# Nanobody substitutions at the surface of a VapC ribonuclease

The target was ribonuclease VapC from an Alphaproteobacteria bacterium, and the binder was a nanobody (VHH). Every structure and binding verdict here came from computation, with nothing measured experimentally.

Target sequence: MLRACARFRLRHVEGPHGYGRCGRLGSQPSQGAPFLLIDSDVVIGFLRGRAPAREAISKQHPVRISTVTYMEVAQGVRNRQELQLFRWTVRTYGWRILPLTEEIGSRAISYVEEYALSHGMRMGDALVAASAVVSGLGLLTGNVRHYRFLPGLALERYDPAGRSV

Starting nanobody: DVQLQASGGGSVQAGGSLRLSCVASQNIDIDDLMGWYRQVPGSQRERVALISGDRIRYAGSVEGRFTISRDNAKNSIYLQMNNLKPEDSAVYYCRALVDRAYWGQGTQVTVSS

Numbering runs sequentially along each chain, without an antibody scheme. The site comprised the target's strand residues Phe35, Arg64 and Arg96, plus neighbours such as Pro62, Ser135 and Leu137.

Initially, the binder's Asp29 and Asp32 formed salt bridges with target Arg96, while its Leu33, Leu50, Ser52, Arg55 and Arg57 surrounded target Phe35. Each design was made from the running best and compared with it, and every substitution was in the binder.

## 1. Arg55→Tyr + Arg57→Leu + Arg95→Phe + Leu97→Asn

Through these four substitutions, predicted affinity fell sharply. All three arginines had donated hydrogen bonds to the target's backbone, and Leu97 had rested against target Ser135 and Leu137. The variant could not be placed reliably. Losing so many contacts together may explain that, but no single substitution could be blamed.

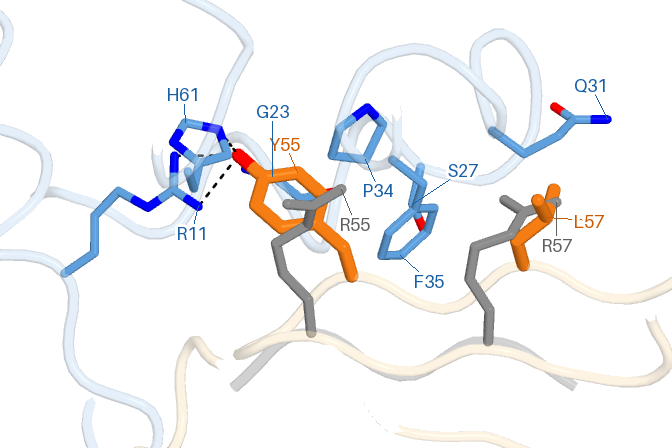
Arg55→Tyr and Arg57→Leu near target Gln31, Pro34 and Phe35, with old side chains gray, new ones orange and target residues blue. Each close-up shows one of several predicted models, with close polar atoms joined by dashes; only those that persist from model to model count as bonds in the text.

## 2. Asp31→Phe + Ile56→Thr

For this variant, computed binding strength persisted, and the running best stayed. Phe31 kept the aspartate's contact with target Pro62 and backbone hydrogen bond to target Arg64, and also reached target His61. Thr56 replaced glancing contacts with a main-chain bond to target Gly32. Backbone bonds need no particular side chain, which may explain the tolerance.

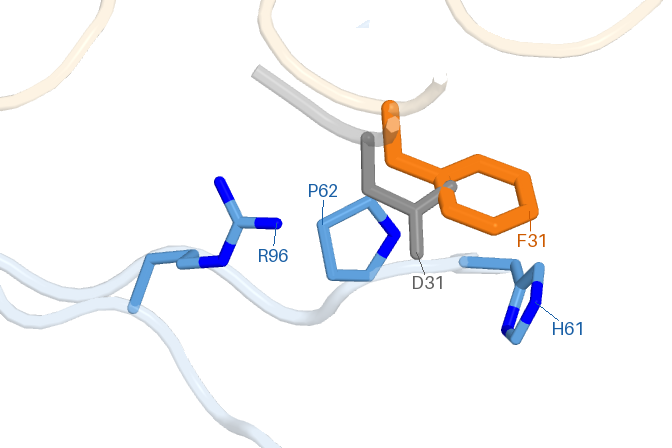
Asp31→Phe beside target His61, Pro62 and Arg96.

## 3. Leu33→Ala + Arg55→Gly

The predicted verdict on this pair was strongly detrimental. Leu33 in CDR1 and Arg55 in CDR2 had both leaned on target Phe35, with Arg55 also bonding to the neighbouring backbone. No dependable pose emerged, plausibly because alanine and glycine were too small to cover the ring.

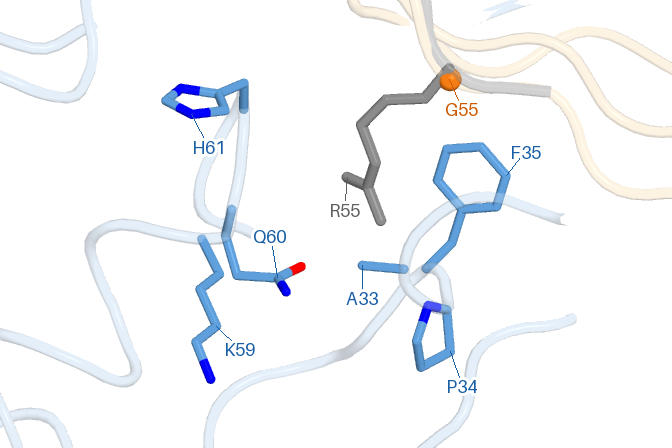
Arg55→Gly laid onto the earlier pose, near target Ala33, Pro34 and Phe35.

## 4. Ser52→Glu + Asp54→Trp + Arg57→Ala + Ala101→Val

These substitutions appeared to leave modelled affinity higher, and all four entered the running best. Glu52 in CDR2 kept serine's contact with target Phe35, reached target Pro62 and formed a salt bridge with target Arg64. Ala57 still touched the ring but lost arginine's bond to target Gly32. Position 54 remained without steady contact, and Val101 merely grazed target Val134 and Ser135.

The pose shifted, bringing binder Leu97 against target Arg64 and breaking hydrogen bonds to target Gln31. The new charge pair was a likely contributor, though it was not tested alone.

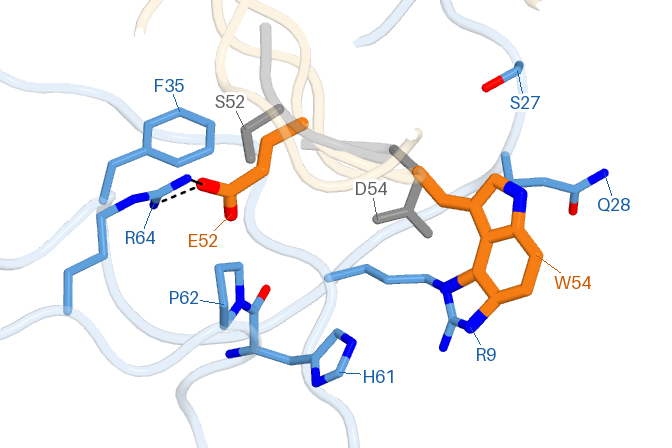
Asp54→Trp and Ser52→Glu with target Phe35, Pro62 and Arg64.

## 5. Asp32→Asn + Tyr58→Phe

With this pair, predicted affinity dropped. Neutral Asn32 only brushed target Arg64 and Arg96, where aspartate had made a salt bridge to the latter. In a shifted pose, Phe58 exchanged tyrosine's contact with target Cys22 for a main-chain bond to target Leu25. The missing charge was a plausible cause, although the lost hydroxyl could also have mattered.

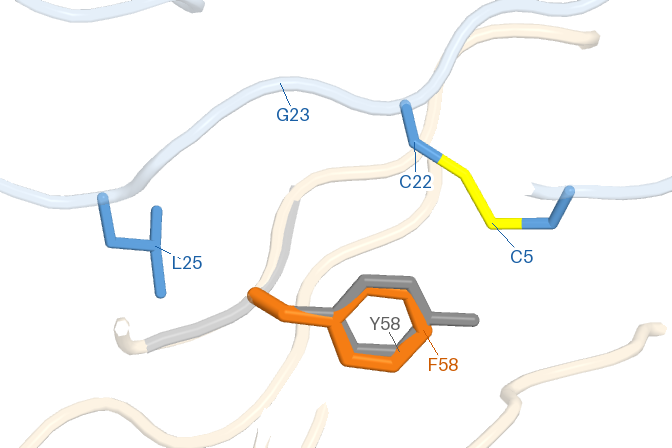
Tyr58→Phe near target Cys22 and Leu25, with the old binder laid onto the new pose.

## 6. Asp32→Asn + Leu33→Ile

Expected binding strength shrank greatly for this variant, which had no trustworthy placement. Position 32 again gave up the charge facing target Arg96, while isoleucine moved the branch point of the side chain touching target Phe35. The steeper fall than in design 5 hinted that shape mattered at position 33.

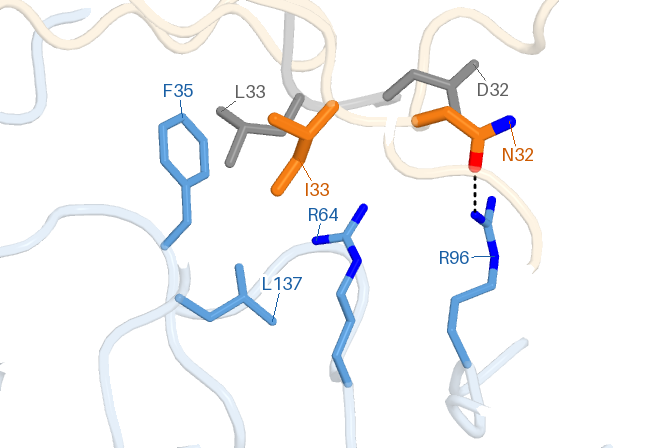
Leu33→Ile and Asp32→Asn near target Phe35, Arg64 and Arg96.

## 7. Ile56→Tyr + Val101→Tyr

This variant was judged very damaging to predicted binding. Ile56 had only skimmed target Leu10 and Arg11, and Val101 target Val134 and Ser135. Two bulky rings may have crowded these edges, but the pose was too uncertain to tell, and the old contacts explained little.

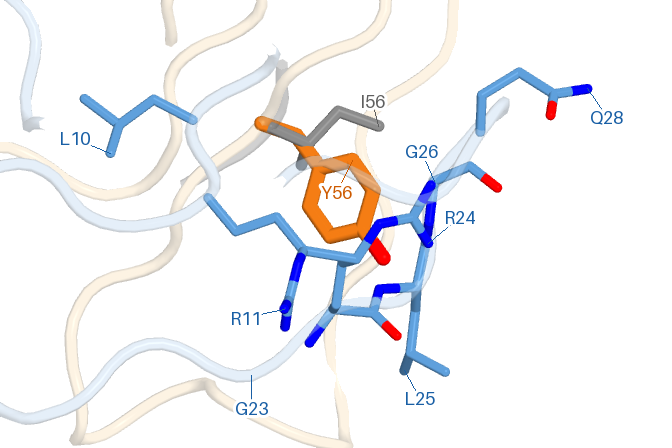
Ile56→Tyr laid onto the earlier pose, near target Leu10, Arg11 and Leu25.

## 8. Asp29→Ala + Arg55→Pro + Tyr58→Pro + Leu97→Phe

This set seemed to leave computed affinity far lower, with no settled binding mode. Alanine could not continue Asp29's salt bridge to target Arg96, and phenylalanine enlarged a side chain already against target Arg64, Ser135 and Leu137. The prolines replaced residues touching target Phe35 and Cys22, and may also have distorted CDR2.

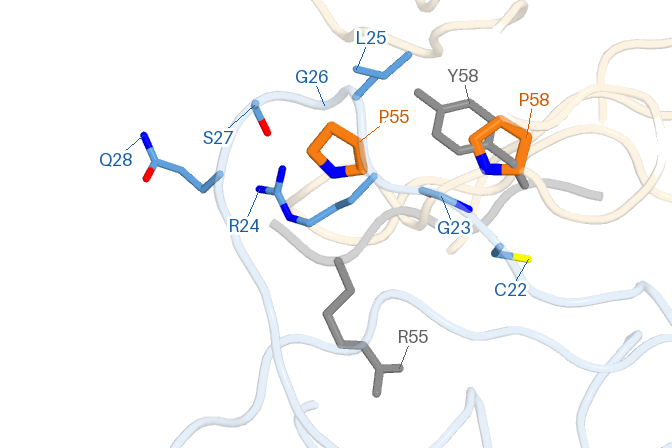
Arg55→Pro and Tyr58→Pro laid onto the earlier pose, near target Cys22, Arg24 and Leu25.

## 9. Ala59→Arg + Arg95→Lys

Through these substitutions, predicted affinity held steady, and neither was kept. Position 59 made no lasting contact either way. In CDR3, Arg95 had bonded to the backbone of target Val134 and Ser135, whereas Lys95 held only Val134, suggesting that the other bond was dispensable.

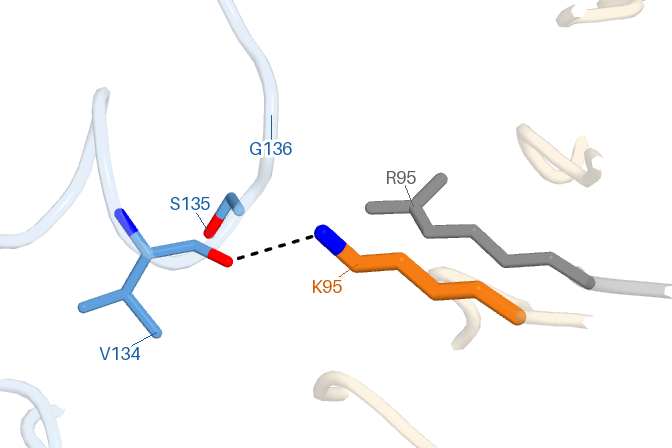
Arg95→Lys beside target Val134, Ser135 and Gly136.

## 10. Leu33→Arg + Ala59→Gly

For this variant, modelled binding weakened drastically, and no convincing complex formed. Ala59 had lacked a stable contact, so suspicion fell on Leu33. A long, charged side chain probably suited its place against target Phe35 poorly, though glycine might also have loosened CDR2.

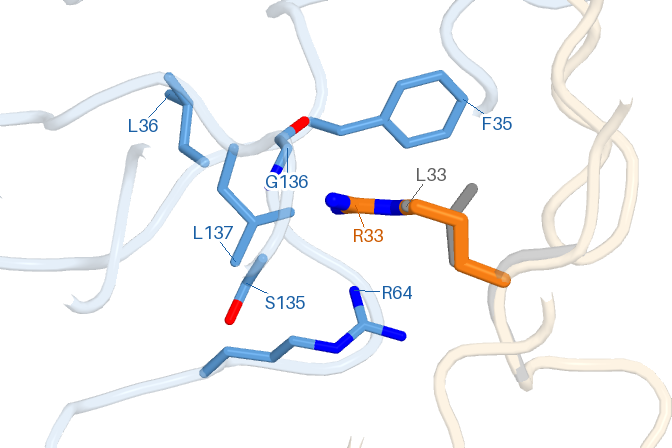
Leu33→Arg laid onto the earlier pose, near target Phe35, Arg64 and Leu137.

## 11. Glu52→Asp + Tyr58→Phe

The computed verdict here was detrimental. Asp52 still touched target Phe35 but lost target Pro62 and the salt bridge to target Arg64, as though one methylene too short. Phe58 lost target Cys22. The shifted pose added contacts with target His61 and Pro34, apparently without compensating. Since Phe58 also featured in design 5, it could have shared the blame.

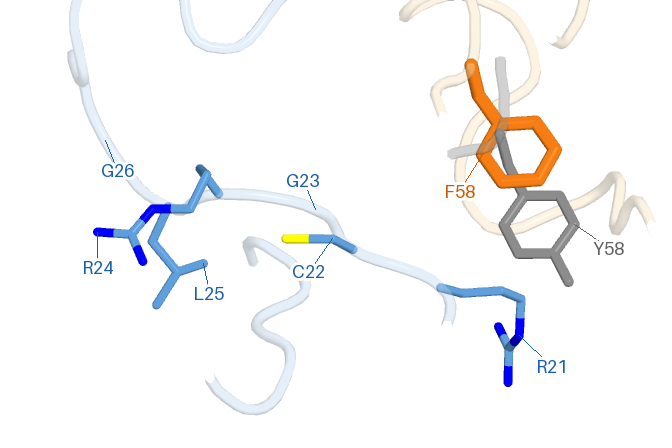
Tyr58→Phe near target Arg21, Cys22 and Gly23.

## 12. Ile56→Ser + Ala57→Arg

This pair seemed to leave predicted affinity where it was, and was not carried forward. As the pose moved, the restored Arg57 regained target Pro34 and the backbone bond to target Gly32, while Ser56 lost isoleucine's faint contacts. Alanine, which also reached target Phe35, appeared sufficient.

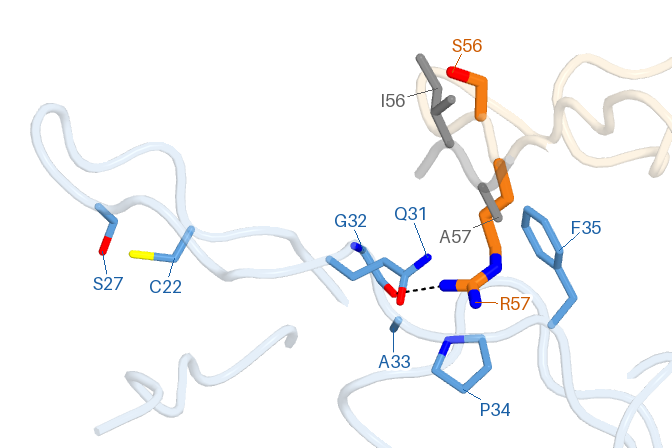
Ala57→Arg and Ile56→Ser near target Gly32, Pro34 and Phe35.

## 13. Asp32→Ile + Gly53→Ser + Tyr58→Asn + Asp99→Ser

With these substitutions, expected affinity fell steeply, and the binder's position became uncertain. Isoleucine could not pair with target Arg96, and asparagine removed the ring that had met target Cys22. Gly53 and Asp99 had made little or no contact. The result fitted a need for Asp32 without proving it.

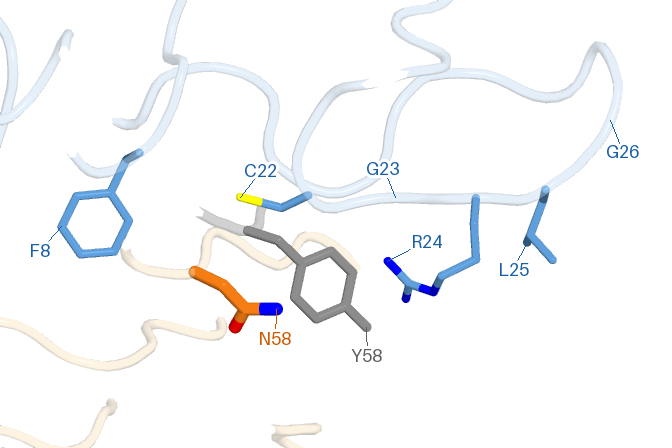
Tyr58→Asn near target Cys22, Arg24 and Leu25.

## 14. Asp31→Tyr + Gly53→Arg + Arg55→Leu + Leu97→Val

Predicted binding strength shrank severely for this variant, leaving no credible pose. Arg55 had lain against target Leu10 and Phe35, and Leu97 against target Arg64, Ser135 and Leu137, so shorter replacements may have left gaps. Arginine added bulk at the previously uninvolved position 53. Tyr31 was less suspect, since phenylalanine had been tolerated there.

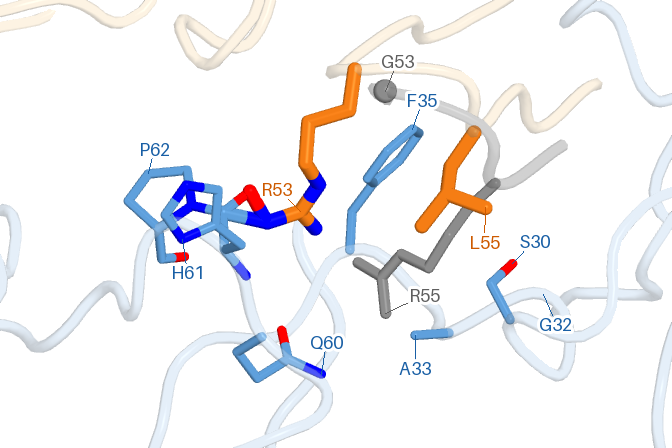
Arg55→Leu and Gly53→Arg near target Phe35, His61 and Pro62.

## 15. Ile28→Leu + Leu50→Arg

This variant was predicted to be beneficial and became the running best. In a shifted pose, Arg50 kept leucine's contact with target Phe35 and added a hydrogen bond to the backbone of target Gly136. Arginine can lie along a ring while its tip donates to a carbonyl. Position 28 had no steady contact before or after, making Arg50 the likelier contributor.

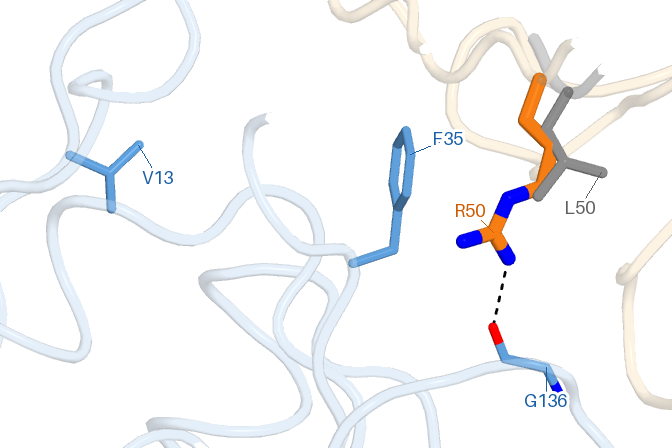
Leu50→Arg with target Val13, Phe35 and Gly136.

## 16. Asp31→Thr + Trp54→Tyr + Arg95→Tyr + Leu97→Met

These substitutions appeared to leave modelled affinity much lower, without a reliable pose. They disturbed Asp31's hydrogen bond to target His61, Trp54's slight touch on target Arg24, Arg95's bonds to the target backbone and Leu97's fit against target Leu137. As in design 1, an aromatic at 95 accompanied the loss of Leu97, so their effects were inseparable.

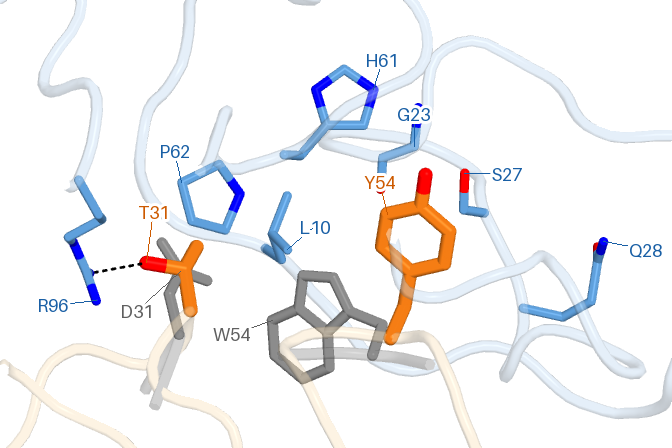
Trp54→Tyr and Asp31→Thr near target Gln28, His61 and Pro62.

## 17. Asp31→Pro + Asp99→Arg

Through this pair, computed affinity declined. Pro31 kept target Pro62 and the backbone bond to target Arg64 but lost target His61. Arg99, like the aspartate, only grazed the target around Pro99. The pose shifted, adding framework contacts with target Pro16 and Gly18 and separating binder Arg100 from target Thr101. Replacing two acids near an arginine-rich surface may have been costly.

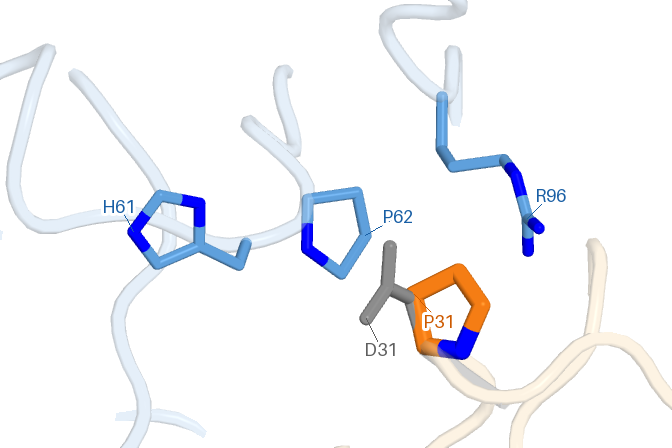
Asp31→Pro near target His61, Pro62 and Arg96, with the old binder laid onto the new pose.

## 18. Trp54→Ile + Arg95→Ser

For this variant, predicted binding strength grew, and both substitutions were kept. The pose shifted, and Ile54 settled against target Tyr19, whereas tryptophan had scarcely reached target Arg24. Ser95 gave up both of arginine's bonds to the target backbone, so these were evidently not essential. Either the new hydrophobic contact or reduced bulk at 95 could have helped.

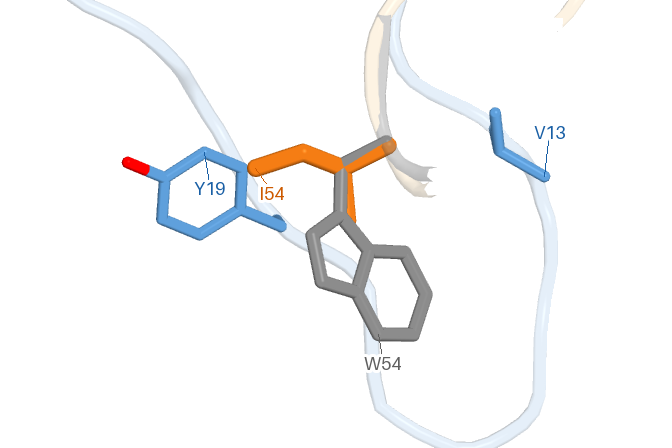
Trp54→Ile near target Val13 and Tyr19, with the old binder laid onto the new pose.

## What the predictions favored

Design 18 was the best overall, with a confidently modelled interface and far stronger predicted binding than the start. It carried Ile28→Leu + Leu50→Arg + Ser52→Glu + Asp54→Ile + Arg57→Ala + Arg95→Ser + Ala101→Val.

Final nanobody: DVQLQASGGGSVQAGGSLRLSCVASQNLDIDDLMGWYRQVPGSQRERVARIEGIRIAYAGSVEGRFTISRDNAKNSIYLQMNNLKPEDSAVYYCSALVDRVYWGQGTQVTVSS

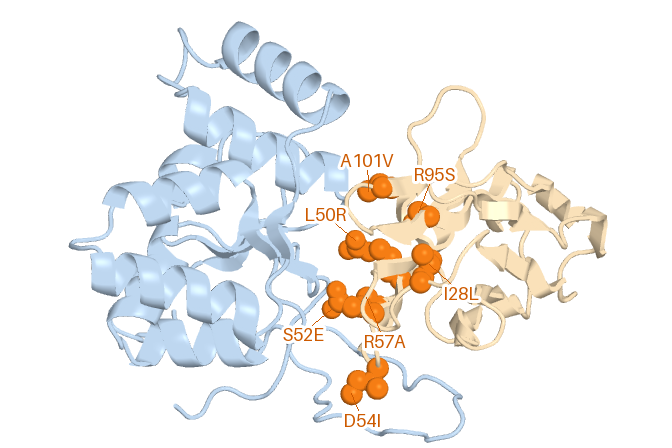
The whole final complex, with the target pale blue, the binder pale orange and side chains differing from the start as orange spheres.

The predictions favored acids opposite the target's arginines: binder Asp29 and Asp32 for Arg96, and the longer Glu52 for Arg64. They favored enclosing target Phe35 with binder Leu33, Arg50, Arg55 and Ala57, with the two arginines also bonding to the target's backbone. Aliphatic side chains suited binder position 97, against target Leu137, and position 54, against target Tyr19. Binder position 31 accepted aspartate or phenylalanine, while 57 and 95 could be small.

The changes to avoid were neutralizing Asp32, shortening Glu52, and replacing Leu33, Arg55, Tyr58 or Leu97 in the binder. Each always accompanied weaker predicted binding, although none was tested alone.